User: Which surface of the target does the binder cover? The target is a coenzyme Q-binding protein COQ10 START domain-containing protein, and the binder is an 80-residue minibinder.

Target: MHRHVVTKVLPYTPDQLFELVGDVDAYPKFVPWITGMRTWNGRVDGAVSTVDAEAQVGFSFLREKFATRVRRDKDARSIDVSLLYGPFKRLNNGWRFMPEGDATRVEFVIEFAFKSALLDAMLAANVDRAAGKLIACFEARAQQLHGA

Starting binder: SDPEFRELMDILREVGAAFRILVAINGGEGYEEFRAEFMEVFREEFRLFVEARLRRHGRGATPEERRAVEELFREFFERR

Modelled complex:
């Protein structure tokens, strides 16, 4: 089991970032390697909403997919994602958006395990790099939507 | 049709899919260099994984099994 934490302060409100990250259907518009998104089983119970999402991932001739359950808690300003199916033994991640002055401290935590111990270190380092790329995509999108 | 080898091939298919996701995320400038380095490591790891697991069951991979592993690698990572 590998665990990686990324923390960054971004000049947007917690609600702006919560809504951006939680809108998984929009990901193909600005995440270059996400070529499609399909959602189902949407439910709302007060401040909490859940949805199941299948992401299609690709670049050049490479294509893969995986599906997750996304739980969004507007009161806690948190998003929790767990694997439904895909090419990992385990994959979970969580987002927290905490006020910091006029900005927001974003905390992203990812936990994962691969089925091959022989490849674990190489795969883990690349997942850490991928997490950084994903956060950069959200930062760029927030600028498009809310920047001056 | 060795059930033990078939199970190993299924594991390799799932690992290969995880690698394809990670390679795709690294698209952009420098992609082909990244992919080539990644694939060279992955080809060797496929071979070593199969040999190590079969050795735990008292044997090495047959020439046919070695070819099947290489063919699986090509199906995942080489343009067709």
């Amino acid at each position: 089991m590998h665990r990686h934490v990324v923390t960054k302060v971004l000049p947007y409100t917690p609600d702006q970032l919560f809504e951006l990250v939680g809108d998984v259907d929009a990901y193909p518009k600005f995440v270059p390697w996400i070529t499609g998104m399909r959602t189902w089983n949407g439910r709302v119970d007060g401040a909490v909403s859940t949805v199941d999402a299948e992401a299609q991932v690709g670049f050049s001739f490479l294509r893969e997919k995986f599906a997750t359950r996304v739980r969004r808690d507007k009161d806690a300003r948190s998003i929790d994602v767990s694997l439904l199916y895909g090419p990992f033994k385990r994959l979970n991640n969580g987002w927290r958006f905490m006020p910091e002055g006029d900005a927001t401290r974003v905390e992203f935590v990812i936990e994962f395990a691969f089925k091959s111990a022989l490849l674990d270190a190489m795969l883990a380092a690349n997942v850490d790099r991928a997490a950084g790329k994903l956060i950069a995509c959200f930062e760029a999108r927030a600028q498009q939507l809310h920047g001056a | 049709s060795d059930p033990e080898f078939r199970e190993l091939m299924d594991i390799l298919r799932e690992v290969g899919a995880a690698f394809r996701i990670l390679v795709a995320i690294n698209g952009g400038e420098g992609y082909e260099e990244f992919r080539a380095e990644f694939m060279e490591v992955f080809r060797e790891e496929f071979r070593l994984f199969v040999e190590a697991r079969l050795r735990r069951h008292g044997r090495g991979a047959t020439p046919e099994e070695r070819r099947a592993v290489e063919e699986l690698f090509r199906e995942f990572f080489e343009r067709r």

Expert: It covers a largely hydrophobic surface made of a helical stretch including target Leu118, Leu119 and Met122, strands carrying Leu62 and Glu64, and loops bearing Phe61, Pro87, Phe88 and Lys115. The binder's first two helices make most of the contacts. All structures and binding effects here are computed, and only experiments could confirm them.

User: With the starting design as the reference, what does p.Glu78Pro do?

Expert: Binder Glu78, in a loop near the C-terminus, only grazes target Phe61. The substitution is predicted to weaken binding, and the variant has no reliable pose. So marginal a contact does not explain the loss.

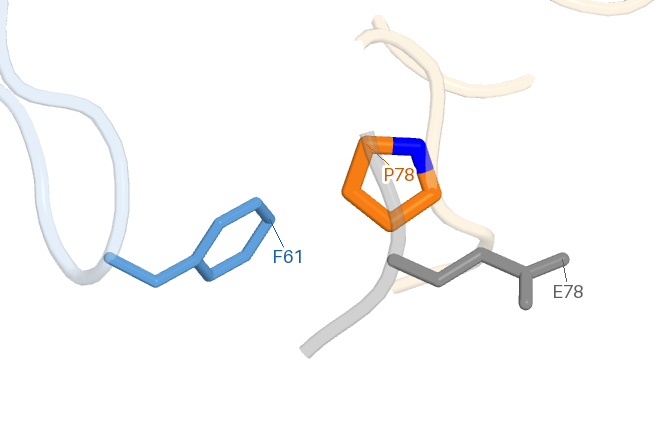
Binder p.Glu78Pro beside target Phe61, with the old side chain gray, the new one orange and the target blue. Each close-up shows one of several predicted models, with close polar atoms joined by dashes; a bond that most other predictions lack is treated as absent in the text.

User: What about p.Glu14Gln in the first helix?

Expert: Binder Glu14 forms a salt bridge with target Lys115. Predicted affinity is lower with glutamine. It rests against target Pro87 and Lys115 but has no charge to pair with the lysine, which probably matters in this pose. Binder Arg20 also loses its hydrogen bond to the backbone of target Arg63.

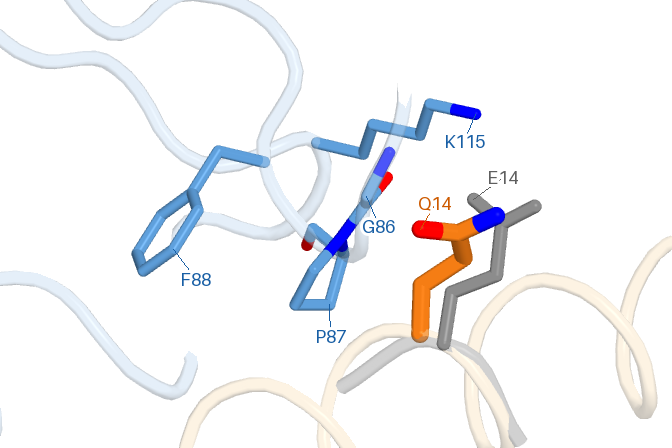
Binder p.Glu14Gln with target Pro87, Phe88 and Lys115.

User: How do p.Gly28Ser and p.Glu78Thr fare together?

Expert: Both are in binder loops, Gly28 brushing target Phe59 and Glu78 brushing Phe61. The variant ranks lower. Neither new residue keeps a steady contact, and binder Phe19 leaves target Leu123. Glycine may allow a turn that serine strains, but the effects cannot be separated.

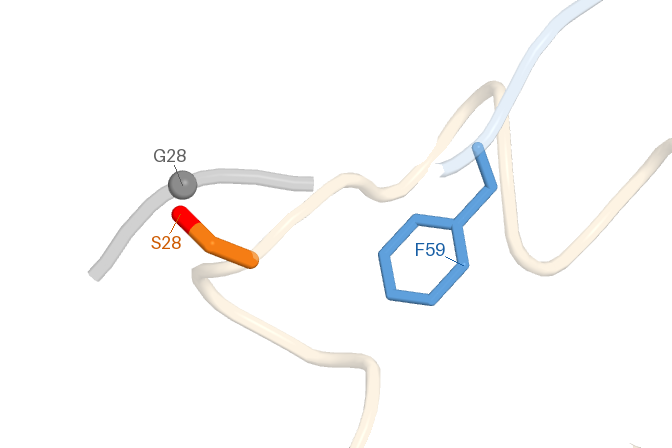
Binder p.Gly28Ser near target Phe59.

User: And p.Ile21Asp?

Expert: Ile21, on the binder's first helix, nestles against target Glu64, Pro87 and Phe88. Predicted affinity decreases sharply, and no dependable pose emerges. Aspartate would put a negative charge in a mostly nonpolar site, next to an acidic residue, so the cost of shedding water and charge repulsion are likely causes.

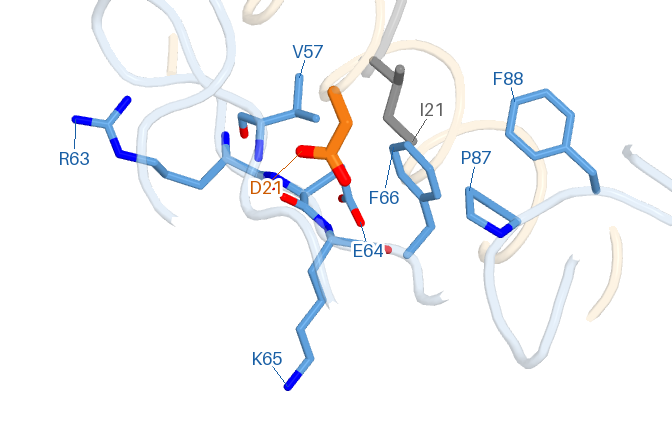
Binder p.Ile21Asp, overlaid on the reference pose, among target Glu64, Phe66, Pro87 and Phe88.

User: What happens with p.Leu22Ser plus p.Phe49Tyr?

Expert: Binder Leu22, in the first helix, lies against target Leu123, Asn126 and Val127, while Phe49, in the second, meets target Leu118. The pair is predicted to be very harmful, leaving the pose uncertain. Serine removes hydrophobic bulk and tyrosine adds a hydroxyl at a nonpolar contact; either could be responsible.

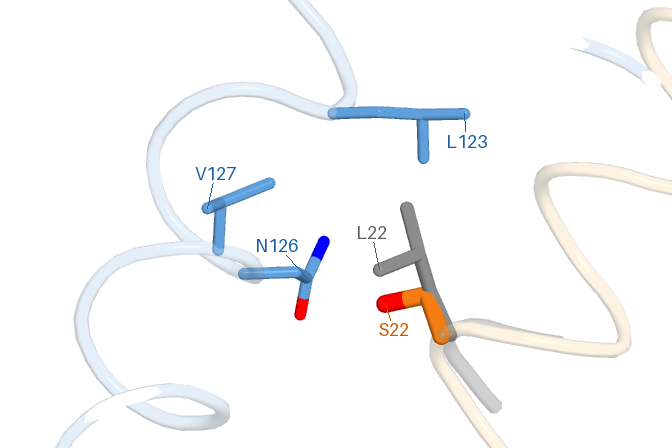
Binder p.Leu22Ser with target Leu123, Asn126 and Val127.

User: And p.Arg35Met with p.Glu78Asp?

Expert: Arg35, on the binder's second helix, leans on target Phe61, the ring that Glu78 skims. This variant is predicted to weaken binding. Met35 makes no lasting contact, Asp78 stays marginal, and binder Arg20 loses its hydrogen bond to target Arg63. Arginine may suit the aromatic ring better, though its role is not isolated.

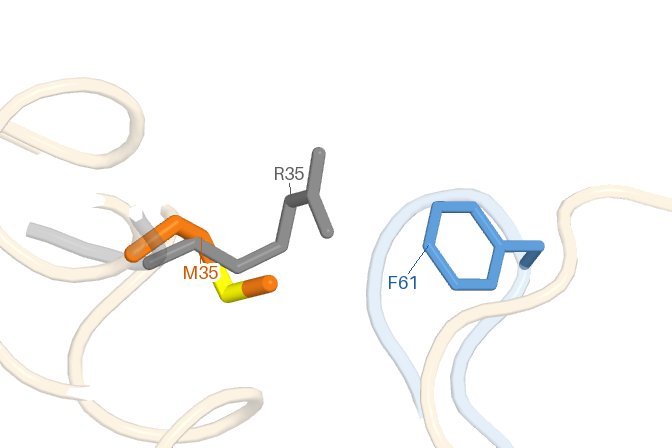
Binder p.Arg35Met near target Phe61.

User: What does p.Phe73Glu do?

Expert: Phe73, in the binder's third helix, has no steady contact with the target. Predicted affinity increases greatly, and this variant becomes the reference. Glu73 makes no steady contact either, but the pose shifts. Binder Glu7 takes over from Glu14 as the salt-bridge partner of target Lys115, and binder Ile11 also settles against that lysine. The effect seems indirect, perhaps through how the binder's helices sit together, and the contacts do not reveal its cause.

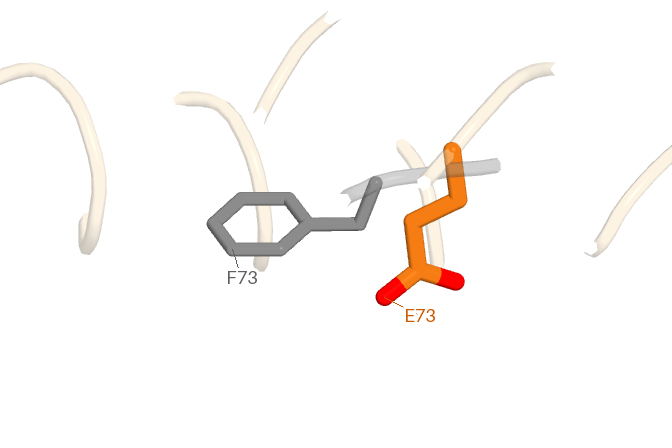
Binder p.Phe73Glu, with no target residue close enough to draw.

User: On that reference, what about p.Arg20Trp?

Expert: Binder Arg20 reaches from the first helix to target Leu62 and Glu64, forming a salt bridge with the glutamate. Tryptophan ranks lower. It covers target Leu62, Arg63 and Glu64 but cannot pair charges, and the bridge from binder Glu7 to target Lys115 also disappears. A positive charge appears more useful here than a broad ring.

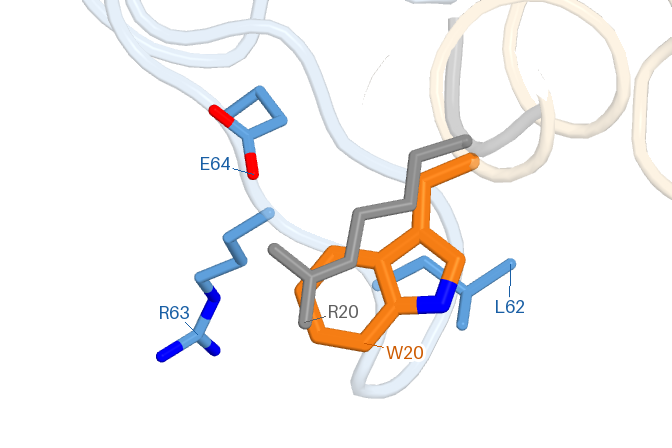
Binder p.Arg20Trp with target Leu62, Arg63 and Glu64.

User: How does p.Ala18Leu combined with p.Ile25Lys do?

Expert: In the binder's first helix, Ala18 touches target Phe88, and Ile25 touches target Trp33, Ala130 and Lys133. Predicted affinity is far lower, with no trustworthy pose. Leucine may crowd a tight space, while lysine brings charge to a hydrophobic contact beside another lysine. Either or both could be the cause.

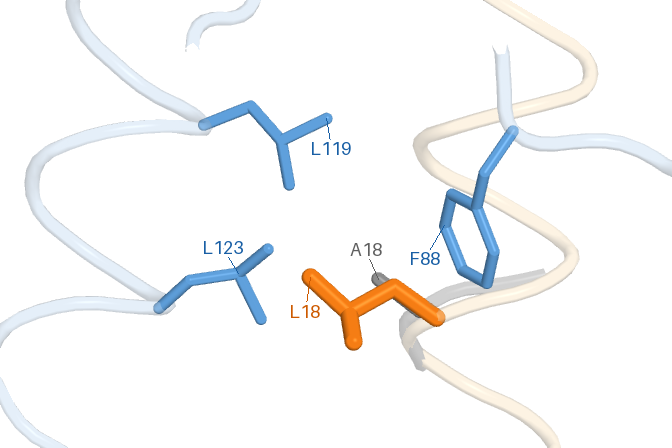
Binder p.Ala18Leu, overlaid on the reference pose, with target Phe88, Leu119 and Leu123.

User: And p.Glu7Asp together with p.Glu14Asn?

Expert: Binder Glu7 pairs with target Lys115. Further along the same helix, Glu14 now lies against target Phe88 and Phe114 and hydrogen-bonds to the backbone of Lys89. The combination is predicted to strengthen binding and is carried forward as the reference. Asp7 keeps the salt bridge, while Asn14 retains the aromatic contacts and bonds to the backbone of Phe88 instead. A neutral amide may suit these rings better than a charge, but neither substitution can be credited alone.

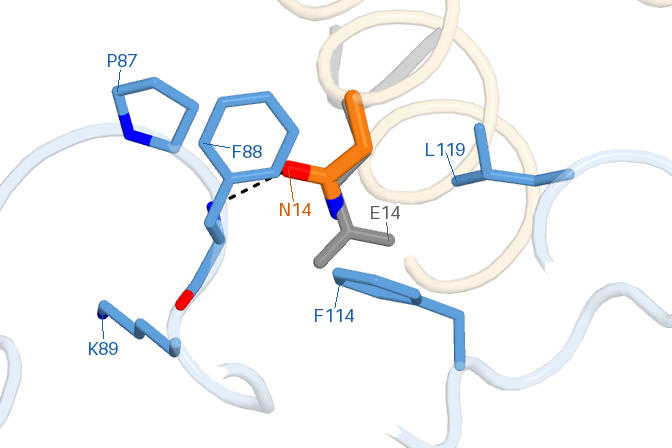
Binder p.Glu14Asn with target Phe88, Lys89 and Phe114.

User: What about p.Asp10Glu with p.Leu22Met?

Expert: Both lie in the binder's first helix, where Asp10 has no steady target contact and Leu22 now rests on target Asn126. Predicted affinity decreases. Glu10 just reaches target Lys89 and Met22 stays on Asn126, but binder Asn14 loses target Phe114, and binder Val15 moves from target Leu119 to Met122. The rearranged packing may fit less well, though this variant cannot show which change drives it.

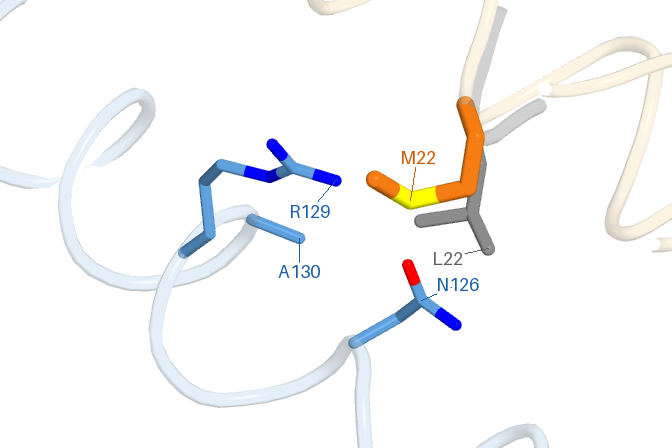
Binder p.Leu22Met with target Asn126, Arg129 and Ala130.

User: And p.Gly27Leu plus p.Leu48Arg?

Expert: Binder Gly27, in a loop, is at the fringe of target Phe59, and Leu48, in the second helix, grazes target Leu118. The pair is predicted to be harmless but no improvement, so the reference stays. Leu27 meets target Pro32 and Phe59, and Arg48 lies along Leu118. Added contact at these edges apparently contributes little.

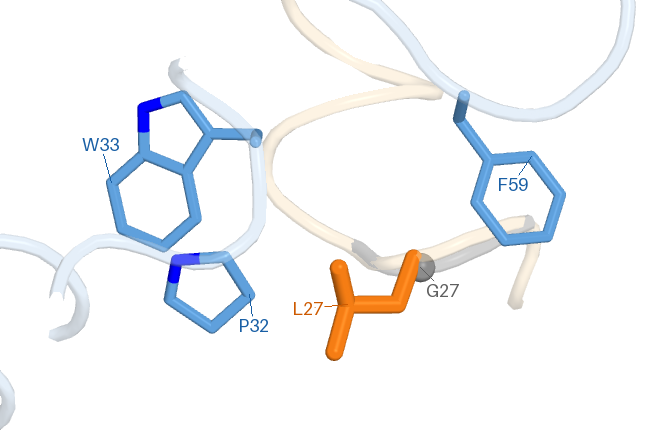
Binder p.Gly27Leu with target Pro32, Trp33 and Phe59.

User: What does p.Leu48Arg do alone?

Expert: It replaces the same light contact with target Leu118, and predicted affinity is essentially unchanged. Arg48 settles on Leu118 while binder Glu45 lets go of it, so one contact may simply replace another.

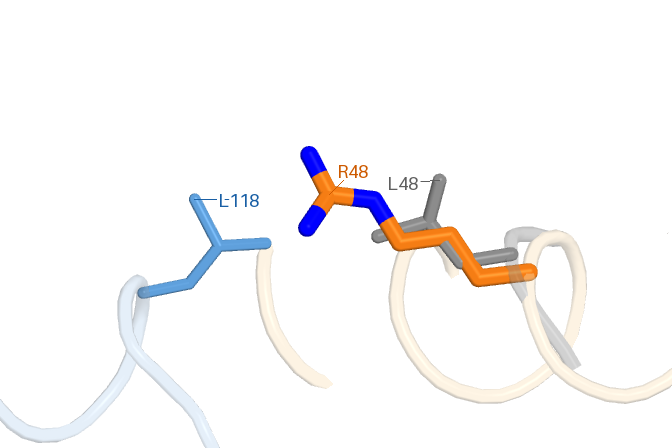
Binder p.Leu48Arg beside target Leu118.

User: How about p.Asn14Gln?

Expert: Binder Asn14 touches target Phe88 and Phe114 and bonds to the Phe88 backbone. The variant ranks about level, and asparagine stays. The longer glutamine keeps both rings, reaches target Pro87 and bonds to the backbone of Lys115. Binder Asp10 gains a salt bridge to that lysine, while binder Ala17 and Ala18 lose Phe88. Glutamine was unfavorable in the starting design, probably because position 14 then supplied the lysine's acidic partner.

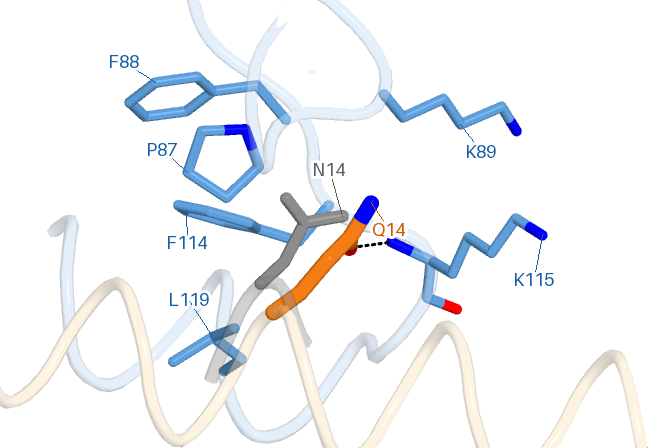
Binder p.Asn14Gln with target Pro87, Phe88, Phe114 and Lys115.

User: And p.Val41Arg with p.Glu45Phe?

Expert: Both residues of the binder's second helix touch target Leu118, and Glu45 also hydrogen-bonds to target Ser116. The pair is predicted to weaken binding severely. Arg41 lies on target Met122, and Phe45 meets Leu118 and Leu119 without the hydrogen bond. Binder Ile11, Asn14 and Val15 all lose contacts, suggesting that added bulk disturbs the first helix's fit, though the blame cannot be divided.

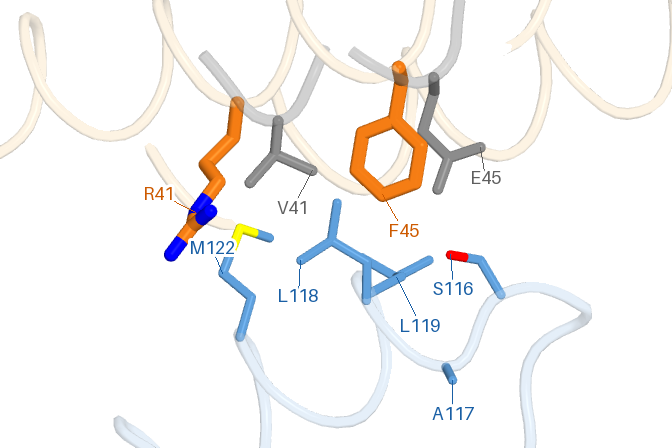
Binder p.Val41Arg and p.Glu45Phe with target Ser116, Leu118, Leu119 and Met122.

User: What does p.Glu78Pro do on the current reference?

Expert: Binder Glu78 still only skims target Phe61. This time the substitution is predicted to be neutral, and it is not kept. Pro78 rests on Phe61, while binder Arg80 leaves that ring and binder Ala24 leaves target Gly58. The contrast with the starting design suggests that proline's effect depends on the rest of the binder.

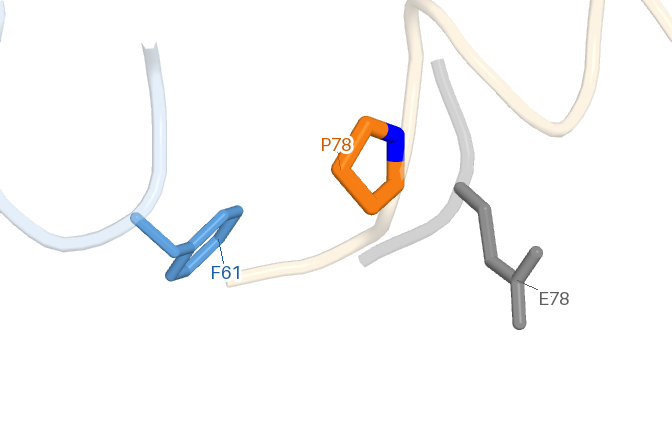
Binder p.Glu78Pro beside target Phe61.

User: And p.Leu22Met by itself?

Expert: Binder Leu22 sits against target Asn126. With methionine, predicted affinity is lower. The Asn126 contact remains, but again binder Asn14 loses target Phe114, Val15 loses target Leu119, and Glu37 loses target Met122. This substitution is therefore enough to produce a loss like that seen alongside p.Asp10Glu. Branched leucine may seat the helix better than flexible methionine.

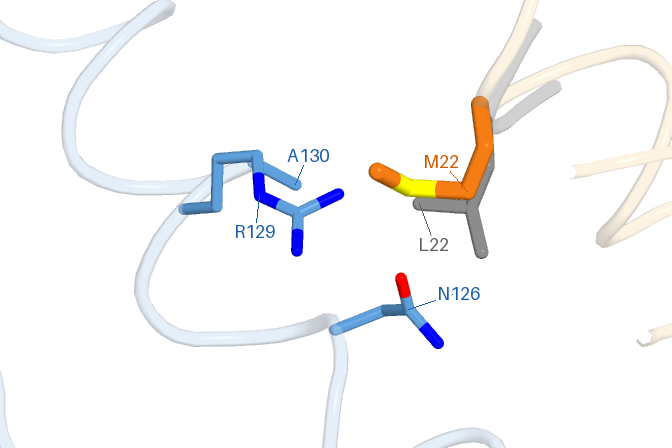
Binder p.Leu22Met with target Asn126, Arg129 and Ala130.

User: Which design comes out best overall?

Expert: The one carrying p.Phe73Glu, p.Glu7Asp and p.Glu14Asn. Its predicted affinity is far higher than the starting design's, and its interface is modelled with confidence.

Best design: SDPEFRDLMDILRNVGAAFRILVAINGGEGYEEFRAEFMEVFREEFRLFVEARLRRHGRGATPEERRAVEELEREFFERR

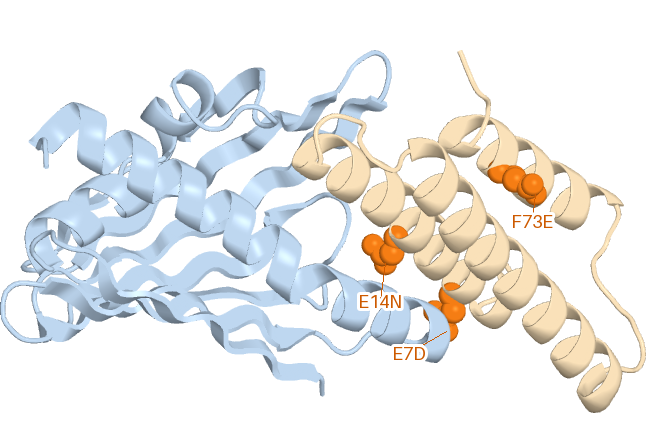
The whole final complex, with the target pale blue, the binder pale orange and side chains that differ from the start as orange spheres.

User: What does this target want from a binder?

Expert: The predictions favor a first helix with a closely fitted hydrophobic face: binder Ile21 against target Phe66 and Phe88, and leucine at 22 against Asn126. Small Ala18 and nonpolar Ile25 also look worth keeping, although they were only changed together. Polar groups flank this face, with an acid at binder position 7 for target Lys115, an amide at 14 for the nearby loop backbone, and arginine at 20 for target Glu64.

On the second helix, they favor keeping compact Val41 by target Leu118 and Glu45 bonded to target Ser116. Away from the interface, glutamate is strongly preferred to phenylalanine at binder position 73, while extra contact from positions 27, 48 and 78 brings no predicted gain. The changes to avoid are a negative charge at 21, methionine at 22, added bulk at 41 and 45 together, and leaving target Lys115 or Glu64 without an oppositely charged partner.